# Substitutions in a nanobody designed against RusA

The binder covered a largely helical patch of the crossover junction endodeoxyribonuclease RusA. One target helix offered a hydrophobic surface flanked by amide side chains, while neighbouring segments presented exposed backbone and a lysine. The binder was a nanobody (VHH) of 122 residues.

Target sequence: MIKLVIPGRPISKSNFKLHNVNGQAWMPAKGKYSKYLAYENMIAGYVNQQYQGEQIEENLITVMKLYFPNKKMGDLHNYPKSICDGLEKSGIIKNDKQLKPVMLFDFIDKENPRVEIELYPASEYAIEYNIVKK

Starting binder: EVQLVESGGGLVQPGGSLTLSCAASGFTFDIFAMAWYRQAPGKKRELVAGITSNGDINYMDSVKGRFTISRDNAKNSVYLQMNSLRAEDTAVYYCAASARRYATSPDEGDYWGQGTLVTVSS

This is the structural model for those sequences.
């Protein structure tokens, strides 16, 4: 089991806008700075500081815990993409299809906004879940 | 804004020495691998030296024993000490930062400086 911590407010790709050139949507070329590439790069950098083992080739049961500084956040379902792209860019995994299932939780933590990621090798772990009536 | 600013290039005689510096800003420097690349006119850009966020170092074969890469995370800076310079070392030298674990190819930088010219001639 691997635990990873990415400091800072969680950022989704929906927080970035496409550049408009001559009436056509345009993405920055690879290697050019943009805000969503910067967050993806930051995730990859923190992953590489915290995990120095071999690339994981098996499937991973994945838990994503998003700690926001306040309730001003976008749609929760938009956040995993940035995290998956950062994990893939770090080289800890080959591609994001290895991340299954993915469980996503949100929290408020004004003093320490962050993303926590837990990765469990599917060869060693299984998941059970219950939804209870209140 | 991300910036990498190289300095220390110039004209030097064969056998001489230069120190290149790269000052970084606008990103979390200590989590990135840093590298020096060079490109001579009419040639492909090549990796000269790299240093990972954990301090692991690699050099291209032709500069081993002559060049030394180092980083100072407190100053957000990376350095290249170049000794015993040869005419073949003449190139524009670029500082690059990479979020990838290894900088192993000419195109793996995520952030690039503008370059500094090193000319080795008698």
């Amino acid at each position: 089991m691997i635990k990873l911590v990415i400091p800072g407010r969680p950022i989704s790709k929906s927080n970035f806008k496409l550049h408009n050139v001559n009436g056509q949507a345009w993405m920055p070329a690879k290697g050019k700075y943009s805000k969503y590439l910067a967050y993806e790069n930051m995730i990859a950098g923190y992953v590489n500081q915290q995990y120095q083992g071999e690339q994981i080739e098996e499937n991973l049961i994945t838990v994503m815990k998003l700690y926001f500084p306040n309730k001003k956040m976008g749609d929760l379902h938009n956040y995993p993409k940035s995290i998956c792209d950062g994990l893939e860019k770090s080289g800890i995994i080959k591609n994001d299809k290895q991340l299954k299932p993915v469980m996503l939780f949100d929290f408020i933590d004004k003093e320490n906004p962050r993303v926590e990621i837990e990765l469990y090798p599917a060869s060693e772990y299984a998941i059970e879940y219950n939804i209870v009536k209140k | 804004e991300v910036q990498l600013v190289e300095s220390g290039g110039g004209l030097v005689q064969p056998g001489g020495s230069l120190t290149l510096s790269c000052a970084a800003s606008g990103f979390t420097f200590d989590i990135f691998a840093m590298a020096w690349y060079r490109q001579a006119p009419g040639k492909k850009r090549e990796l000269v030296a790299g240093i990972t966020s954990n301090g692991d170092i690699n050099y291209m074969d032709s500069v081993k024993g002559r060049f030394t890469i180092s980083r100072d995370n407190a100053k957000n800076s990376v350095y290249l000490q170049m000794n015993s310079l040869r005419a073949e070392d003449t190139a524009v030298y670029y500082c690059a930062a990479s979020a990838r674990r290894y900088a192993t190819s000419p195109d793996e930088g995520d952030y690039w400086g503008q370059g500094t010219l090193v000319t080795v001639s008698s």

All structures and binding effects described here came from computation rather than experiment. Numbering is sequential along each chain and follows no antibody scheme.

The starting binder used two of its loops, CDR1 and CDR3. CDR1 lay along the target helix from Asn41 to Gln49, and CDR3 reached the same helix, the loop after it and target Lys89. Each step made substitutions in the template, meaning the best design up to that point, and was compared with it.

## Step 1: T28I+A33L

In CDR1, Thr28 only grazed target Tyr46, and Ala33 had no stable contact. Predicted affinity increased with isoleucine and leucine in their places, and the variant became the template.

Ile28 packed against target Met42 and Tyr46, while Leu33 made no lasting contact. Binder Arg100 also settled against target Lys89, and binder Trp112 gained a backbone hydrogen bond to target Tyr33. Better coverage of the hydrophobic patch was a plausible cause, although neither substitution was tested alone.

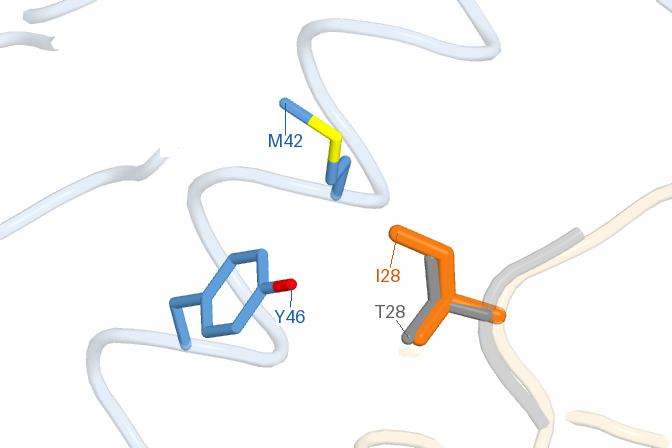
T28I beside target Met42 and Tyr46, with the old side chain in gray, the new one in orange and target residues in blue. Throughout, dashed lines are the polar contacts of just the one model drawn; the text counts only contacts that most of the models share.

## Step 2: D30E+I31S

Binder Asp30 brushed target Gln49, whereas its neighbour Ile31 rested on target Met42, Gly45, Tyr46 and Gln49. The variant ranked far worse and could not be placed reliably on the target. A glycine leaves a hollow on a helix that a hydrophobic side chain can fill. Small, polar serine probably filled it poorly, though the glutamate may have contributed.

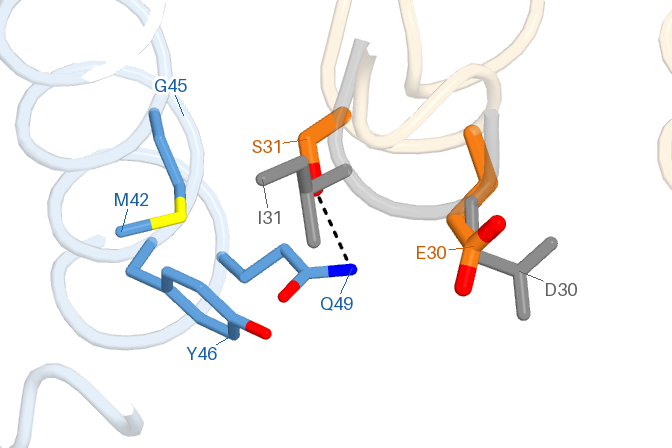
I31S and D30E with target Met42, Gly45, Tyr46 and Gln49.

## Step 3: D30T+R101H

This step replaced binder Asp30, at the edge of target Gln49, together with Arg101 in CDR3. The arginine lay against target Asn48, Ser90 and Gly91 and hydrogen-bonded to the backbone of Gly53 and Gly91. A large predicted loss followed, with no dependable binding mode. Histidine is shorter and has fewer hydrogen-bond donors, so it likely could not bridge those carbonyls, but its effect was not isolated.

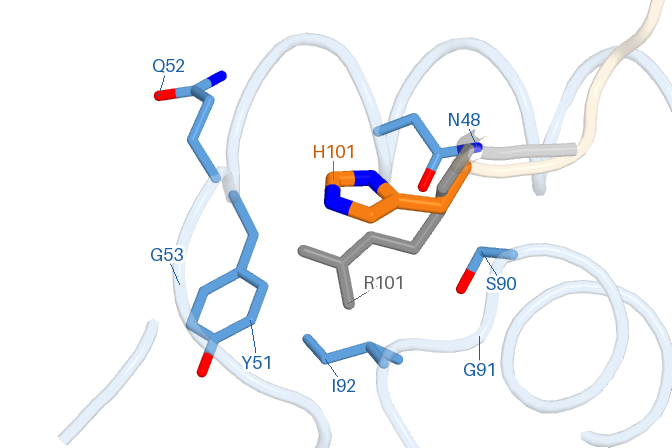
R101H among target Asn48, Gly53, Ser90, Gly91 and their neighbours.

## Step 4: S53D

Ser53 in the binder's CDR2 made only glancing contact with target Gln49. The aspartate variant scored far below the template, and its position on the target was uncertain. So slight a contact did not explain the result, though bringing a charge to a partly enclosed site may have been costly.

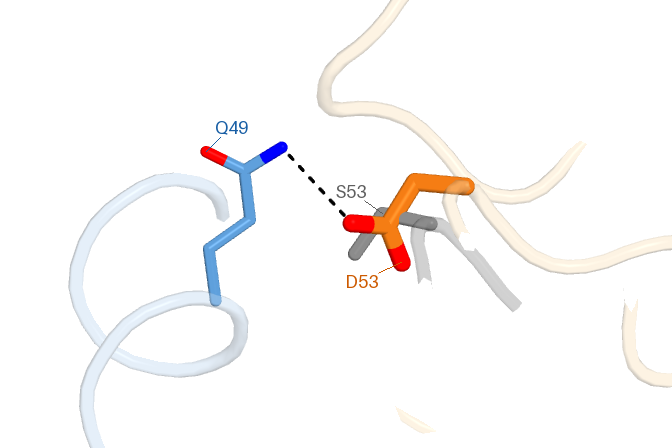
S53D next to target Gln49.

## Step 5: D110T+Y111K

In CDR3, Asp110 touched target Asn41 and formed a salt bridge with Lys89. Binder Tyr111 leaned on target Tyr33 and hydrogen-bonded to Asn41. The predicted effect of replacing both was negative.

Neither new side chain held a contact, and packing was lost between binder Val2 and target Tyr33 and between binder Ile28 and target Tyr46. Binder Ala99 and Arg101 gained contacts with target Lys89 and Tyr51, respectively, and the charge of binder Arg100 no longer sat near that lysine. These changes apparently did not make up for the missing interactions.

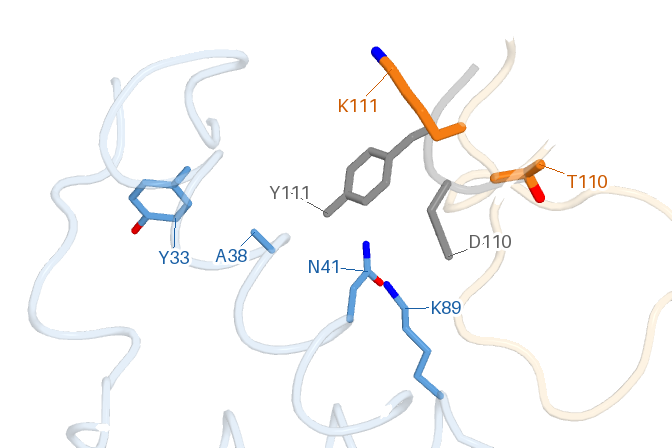
Y111K and D110T with target Tyr33, Ala38, Asn41 and Lys89.

## Step 6: I28T+A99L

Binder Ile28 covered target Met42 and Tyr46. Ala99, in CDR3, sat against target Asn41 and made a backbone hydrogen bond to Asn48. Predicted affinity decreased sharply, and no convincing complex emerged. Since the starting design had docked with Thr28, suspicion fell mainly on Leu99, which may have been too bulky so close to the helix.

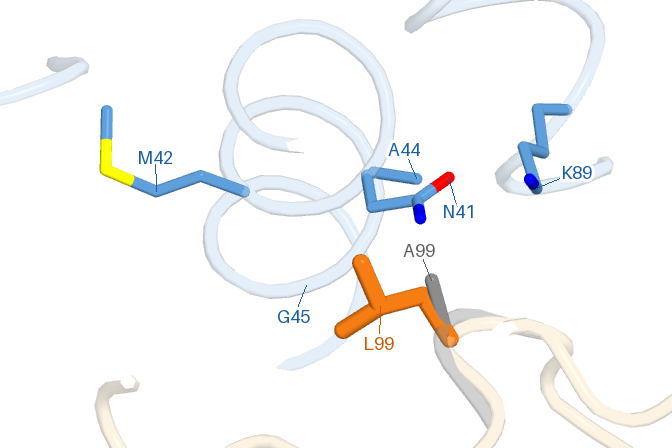
A99L with target Asn41, Met42, Ala44, Gly45 and Lys89.

## Step 7: D30Y

Tyrosine replaced binder Asp30, which scarcely reached target Gln49. The variant ranked about the same, and the template was kept. Tyr30 packed against Gln49, and binder Ser53 gained packing and a backbone hydrogen bond with that same target residue. Extra contact at this rim thus brought no predicted benefit, and the aspartate appeared dispensable.

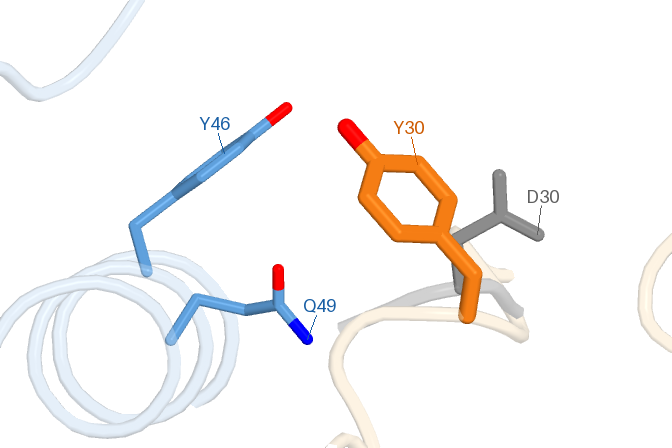
D30Y near target Tyr46 and Gln49.

## Step 8: G109V

Gly109 in CDR3 had no persistent contact with the target. Valine produced a predicted gain and was carried forward. It made no steady contact either, and the backbone hydrogen bond from binder Trp112 to target Tyr33 disappeared, so contacts did not account for the gain. Valine restricts the backbone more than glycine does and may have steadied the loop.

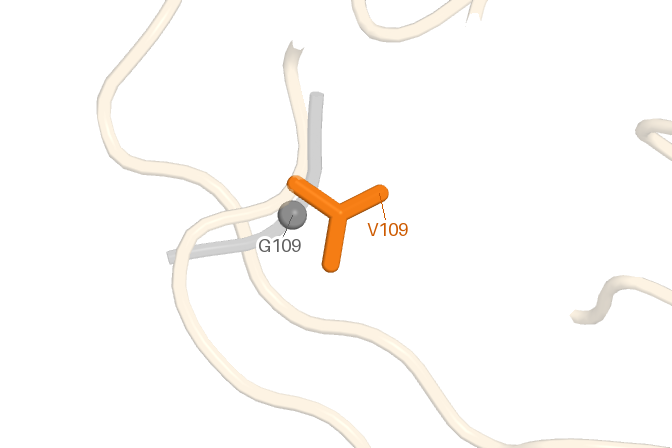
G109V, with no target residue near enough to be drawn.

## Step 9: I31L+R100Y

Binder Ile31 lay over target Met42, Gly45 and Tyr46, and binder Arg100 rested against target Lys89 despite their like charges. This pair scored far below the template and gave no trustworthy pose. Leucine keeps the hydrophobicity of isoleucine but branches differently, while tyrosine puts a rigid ring in place of a flexible chain. Either change of shape could have spoiled the fit.

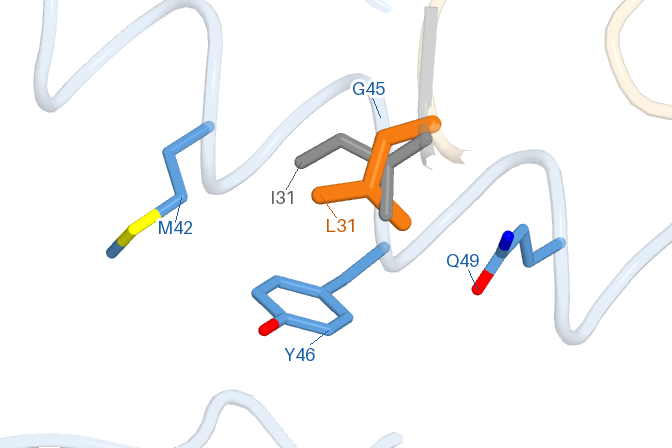
I31L against target Met42, Gly45, Tyr46 and Gln49.

## Step 10: R100E+D110Y

Both binder residues faced target Lys89, Arg100 through packing and Asp110 through a salt bridge. The result was a large predicted loss, with the docking left unresolved. Glutamate might have been expected to suit a nearby lysine, but any such attraction evidently could not compensate. The shorter chain at 100, the removal of the existing salt bridge or the new ring at 110 could each have been responsible.

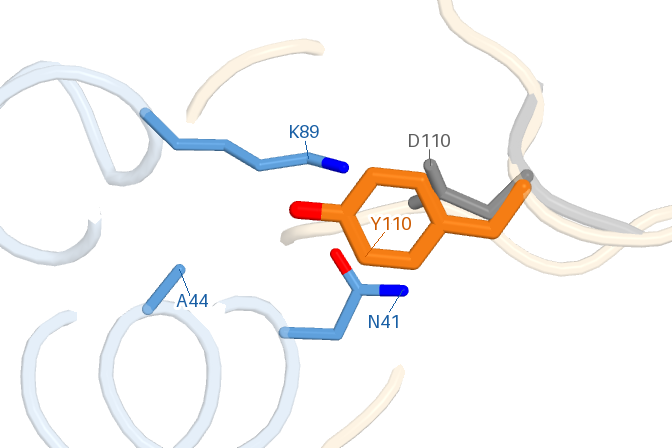
D110Y, laid onto the template's pose, with target Asn41, Ala44 and Lys89.

## Step 11: A99M

Binder Ala99, still touching target Asn41 and bonded through its backbone to Asn48, was now changed alone. Methionine ranked far worse, and the binder found no well-defined placement. Together with the leucine in step 6, this suggested a space too tight for a large side chain, even a flexible one.

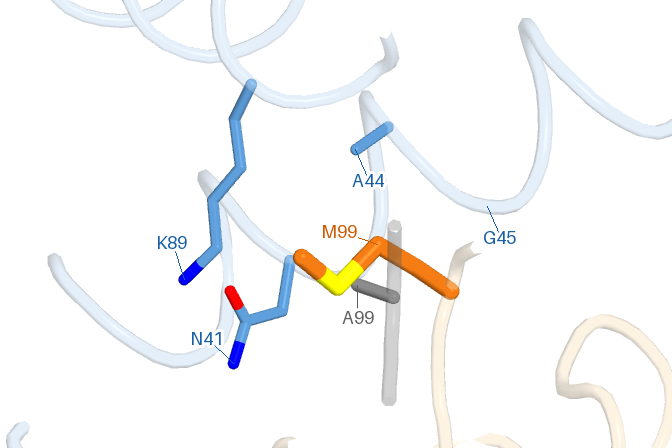
A99M beside target Asn41, Ala44, Gly45 and Lys89.

## Step 12: D56T+Y102N

Neither Asp56 in CDR2 nor Tyr102 in CDR3 engaged the target consistently. The variant scored above the template and replaced it. Thr56 and Asn102 also lacked stable contacts, leaving the gain without a direct explanation. An effect on overall charge or loop conformation was possible, from either substitution or both.

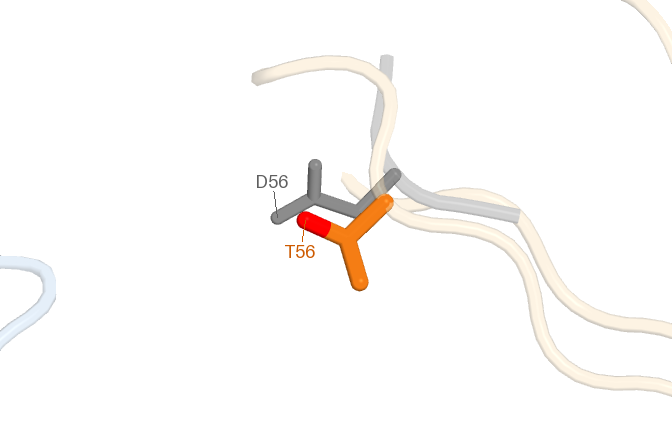
D56T, with no target residue within drawing distance.

## Step 13: S53P+N54S

In CDR2, Ser53 skimmed target Gln49, and Asn54 hydrogen-bonded to target Gln52. Predicted affinity decreased. Neither Pro53 nor Ser54 maintained a contact. Serine may have been too short to reach the glutamine, or proline may have reshaped the turn that presented it.

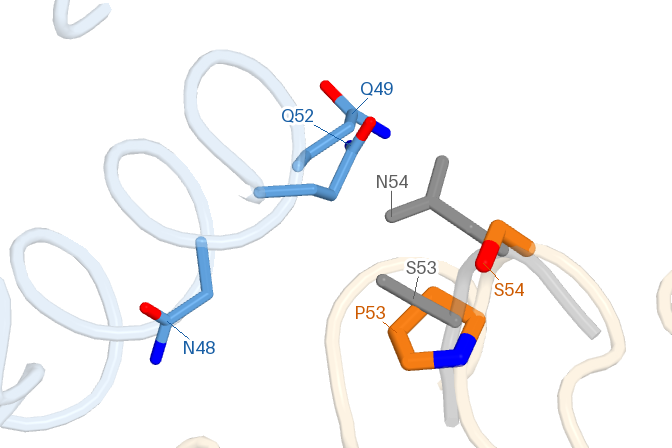
N54S and S53P with target Asn48, Gln49 and Gln52.

## Step 14: D30P+R100L

Binder Asp30 lightly touched target Gln49, and binder Arg100 lay along target Lys89. The predicted effect was strongly negative, and the complex could not be modelled with confidence. Proline could have distorted CDR1 even at a position that accepted tyrosine. Alternatively, leucine may have lacked the reach and polar tip of arginine, which would agree with the other losses involving position 100.

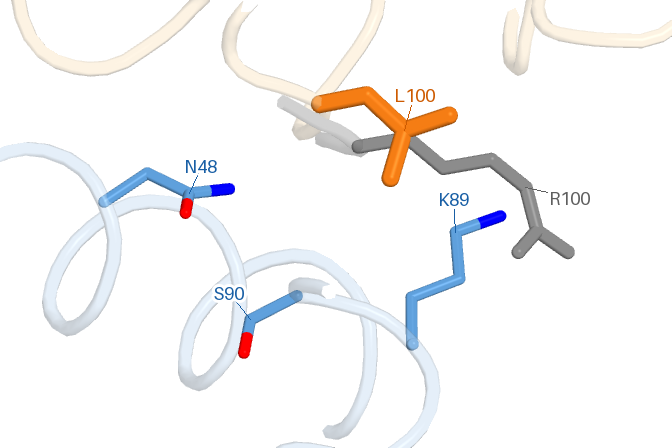
R100L near target Asn48, Lys89 and Ser90.

## Step 15: R101T+Y111H

In this template, binder Arg101 hydrogen-bonded to target Asn48 and to the backbone of Gly53 and Ser90, and it rested on Gly91. Binder Tyr111 bonded to target Asn41. Predicted affinity decreased steeply, leaving no credible pose. Threonine could hardly span the arginine's network, which made it the likelier cause, especially as the binder had still docked without Tyr111 in step 5.

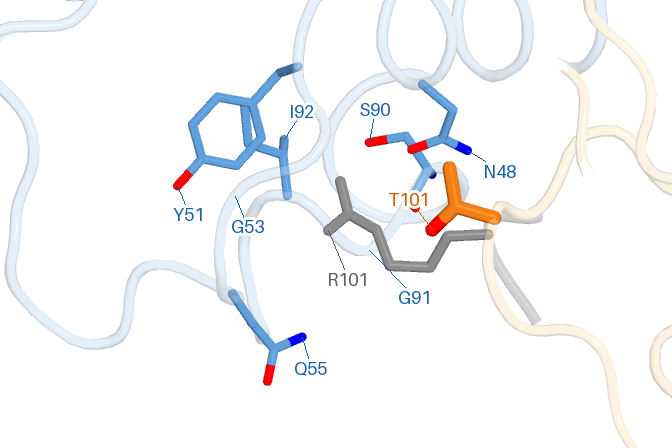
R101T, laid onto the template's pose, with target residues including Asn48, Gly53, Ser90 and Gly91.

## Step 16: F32N

Phe32 in CDR1 packed against target Asn41. Asparagine here was enough to cause a large predicted loss, and the binding mode became uncertain. The ring probably supplied a broad packing surface, and perhaps support for the binder's loops, that a small amide could not.

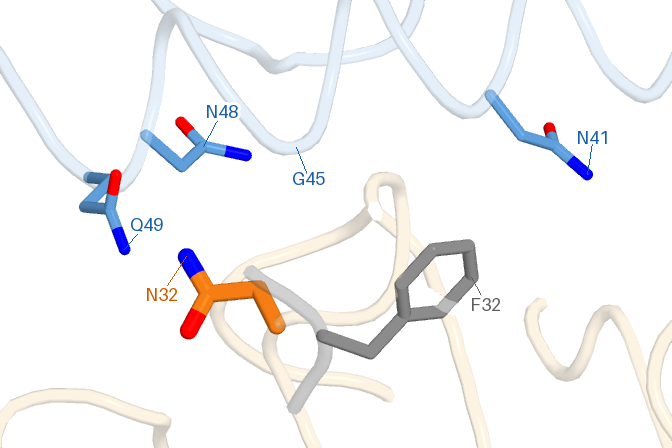
F32N, laid onto the template's pose, with target Asn41, Gly45, Asn48 and Gln49.

## Step 17: D30L+Y111N

Binder Asp30 had marginal contact with target Gln49, while binder Tyr111 hydrogen-bonded to target Asn41. The variant ranked worse. Leu30 only grazed Gln49, as the aspartate had, and Asn111 held no contact. Given the neutral result of D30Y, the missing tyrosine was the more plausible cause.

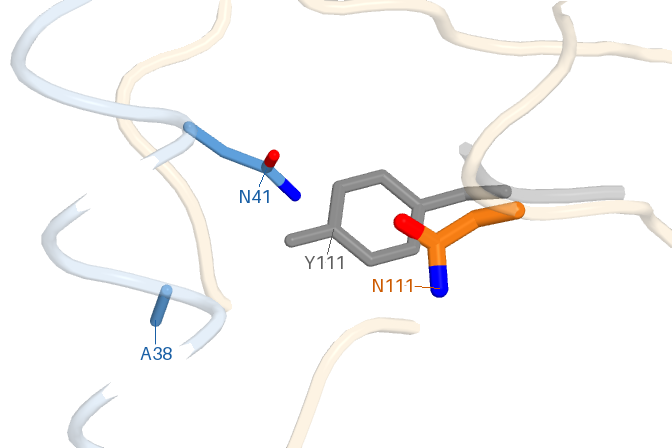
Y111N with target Ala38 and Asn41.

## The resulting design

The best design was the template from step 12, carrying T28I+A33L+D56T+Y102N+G109V. It ranked far better than the start, and its interface was predicted with moderate confidence. Of its new residues, only Ile28 made steady contact with the target.

Final binder: EVQLVESGGGLVQPGGSLTLSCAASGFIFDIFLMAWYRQAPGKKRELVAGITSNGTINYMDSVKGRFTISRDNAKNSVYLQMNSLRAEDTAVYYCAASARRNATSPDEVDYWGQGTLVTVSS

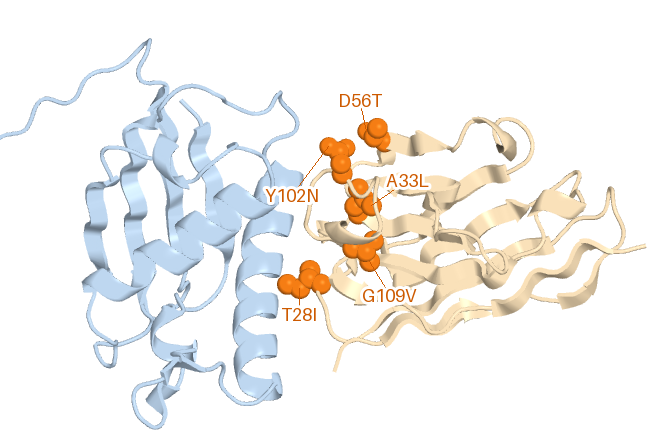
The whole final complex, with the target in pale blue, the binder in pale orange and side chains that differ from the start as orange spheres.

## What this target wants from a binder

The predictions favored a hydrophobic CDR1, with isoleucines at 28 and 31 over the target's Met42, Gly45 and Tyr46 patch and phenylalanine at 32 against target Asn41. In CDR3 they favored a small alanine at 99 and a long hydrogen-bond donor, arginine, at 101 to reach target Asn48 and the nearby backbone. Around this core, the preferred design paired binder Asn54 with target Gln52, binder Tyr111 with target Asn41, and binder Arg100 and Asp110 with target Lys89. Most of these preferences rested on paired substitutions and so remained inferences.

Single substitutions gave the clearest evidence. Valine was favored over glycine at binder position 109 despite lying outside the contacts, and position 30 accepted tyrosine without benefit. The predictions argued firmly against bulk at 99, a small polar residue at 32 and aspartate at 53. More tentatively, they argued against altering Ile31, shortening Arg101 or replacing Arg100 merely because it sat beside a like charge.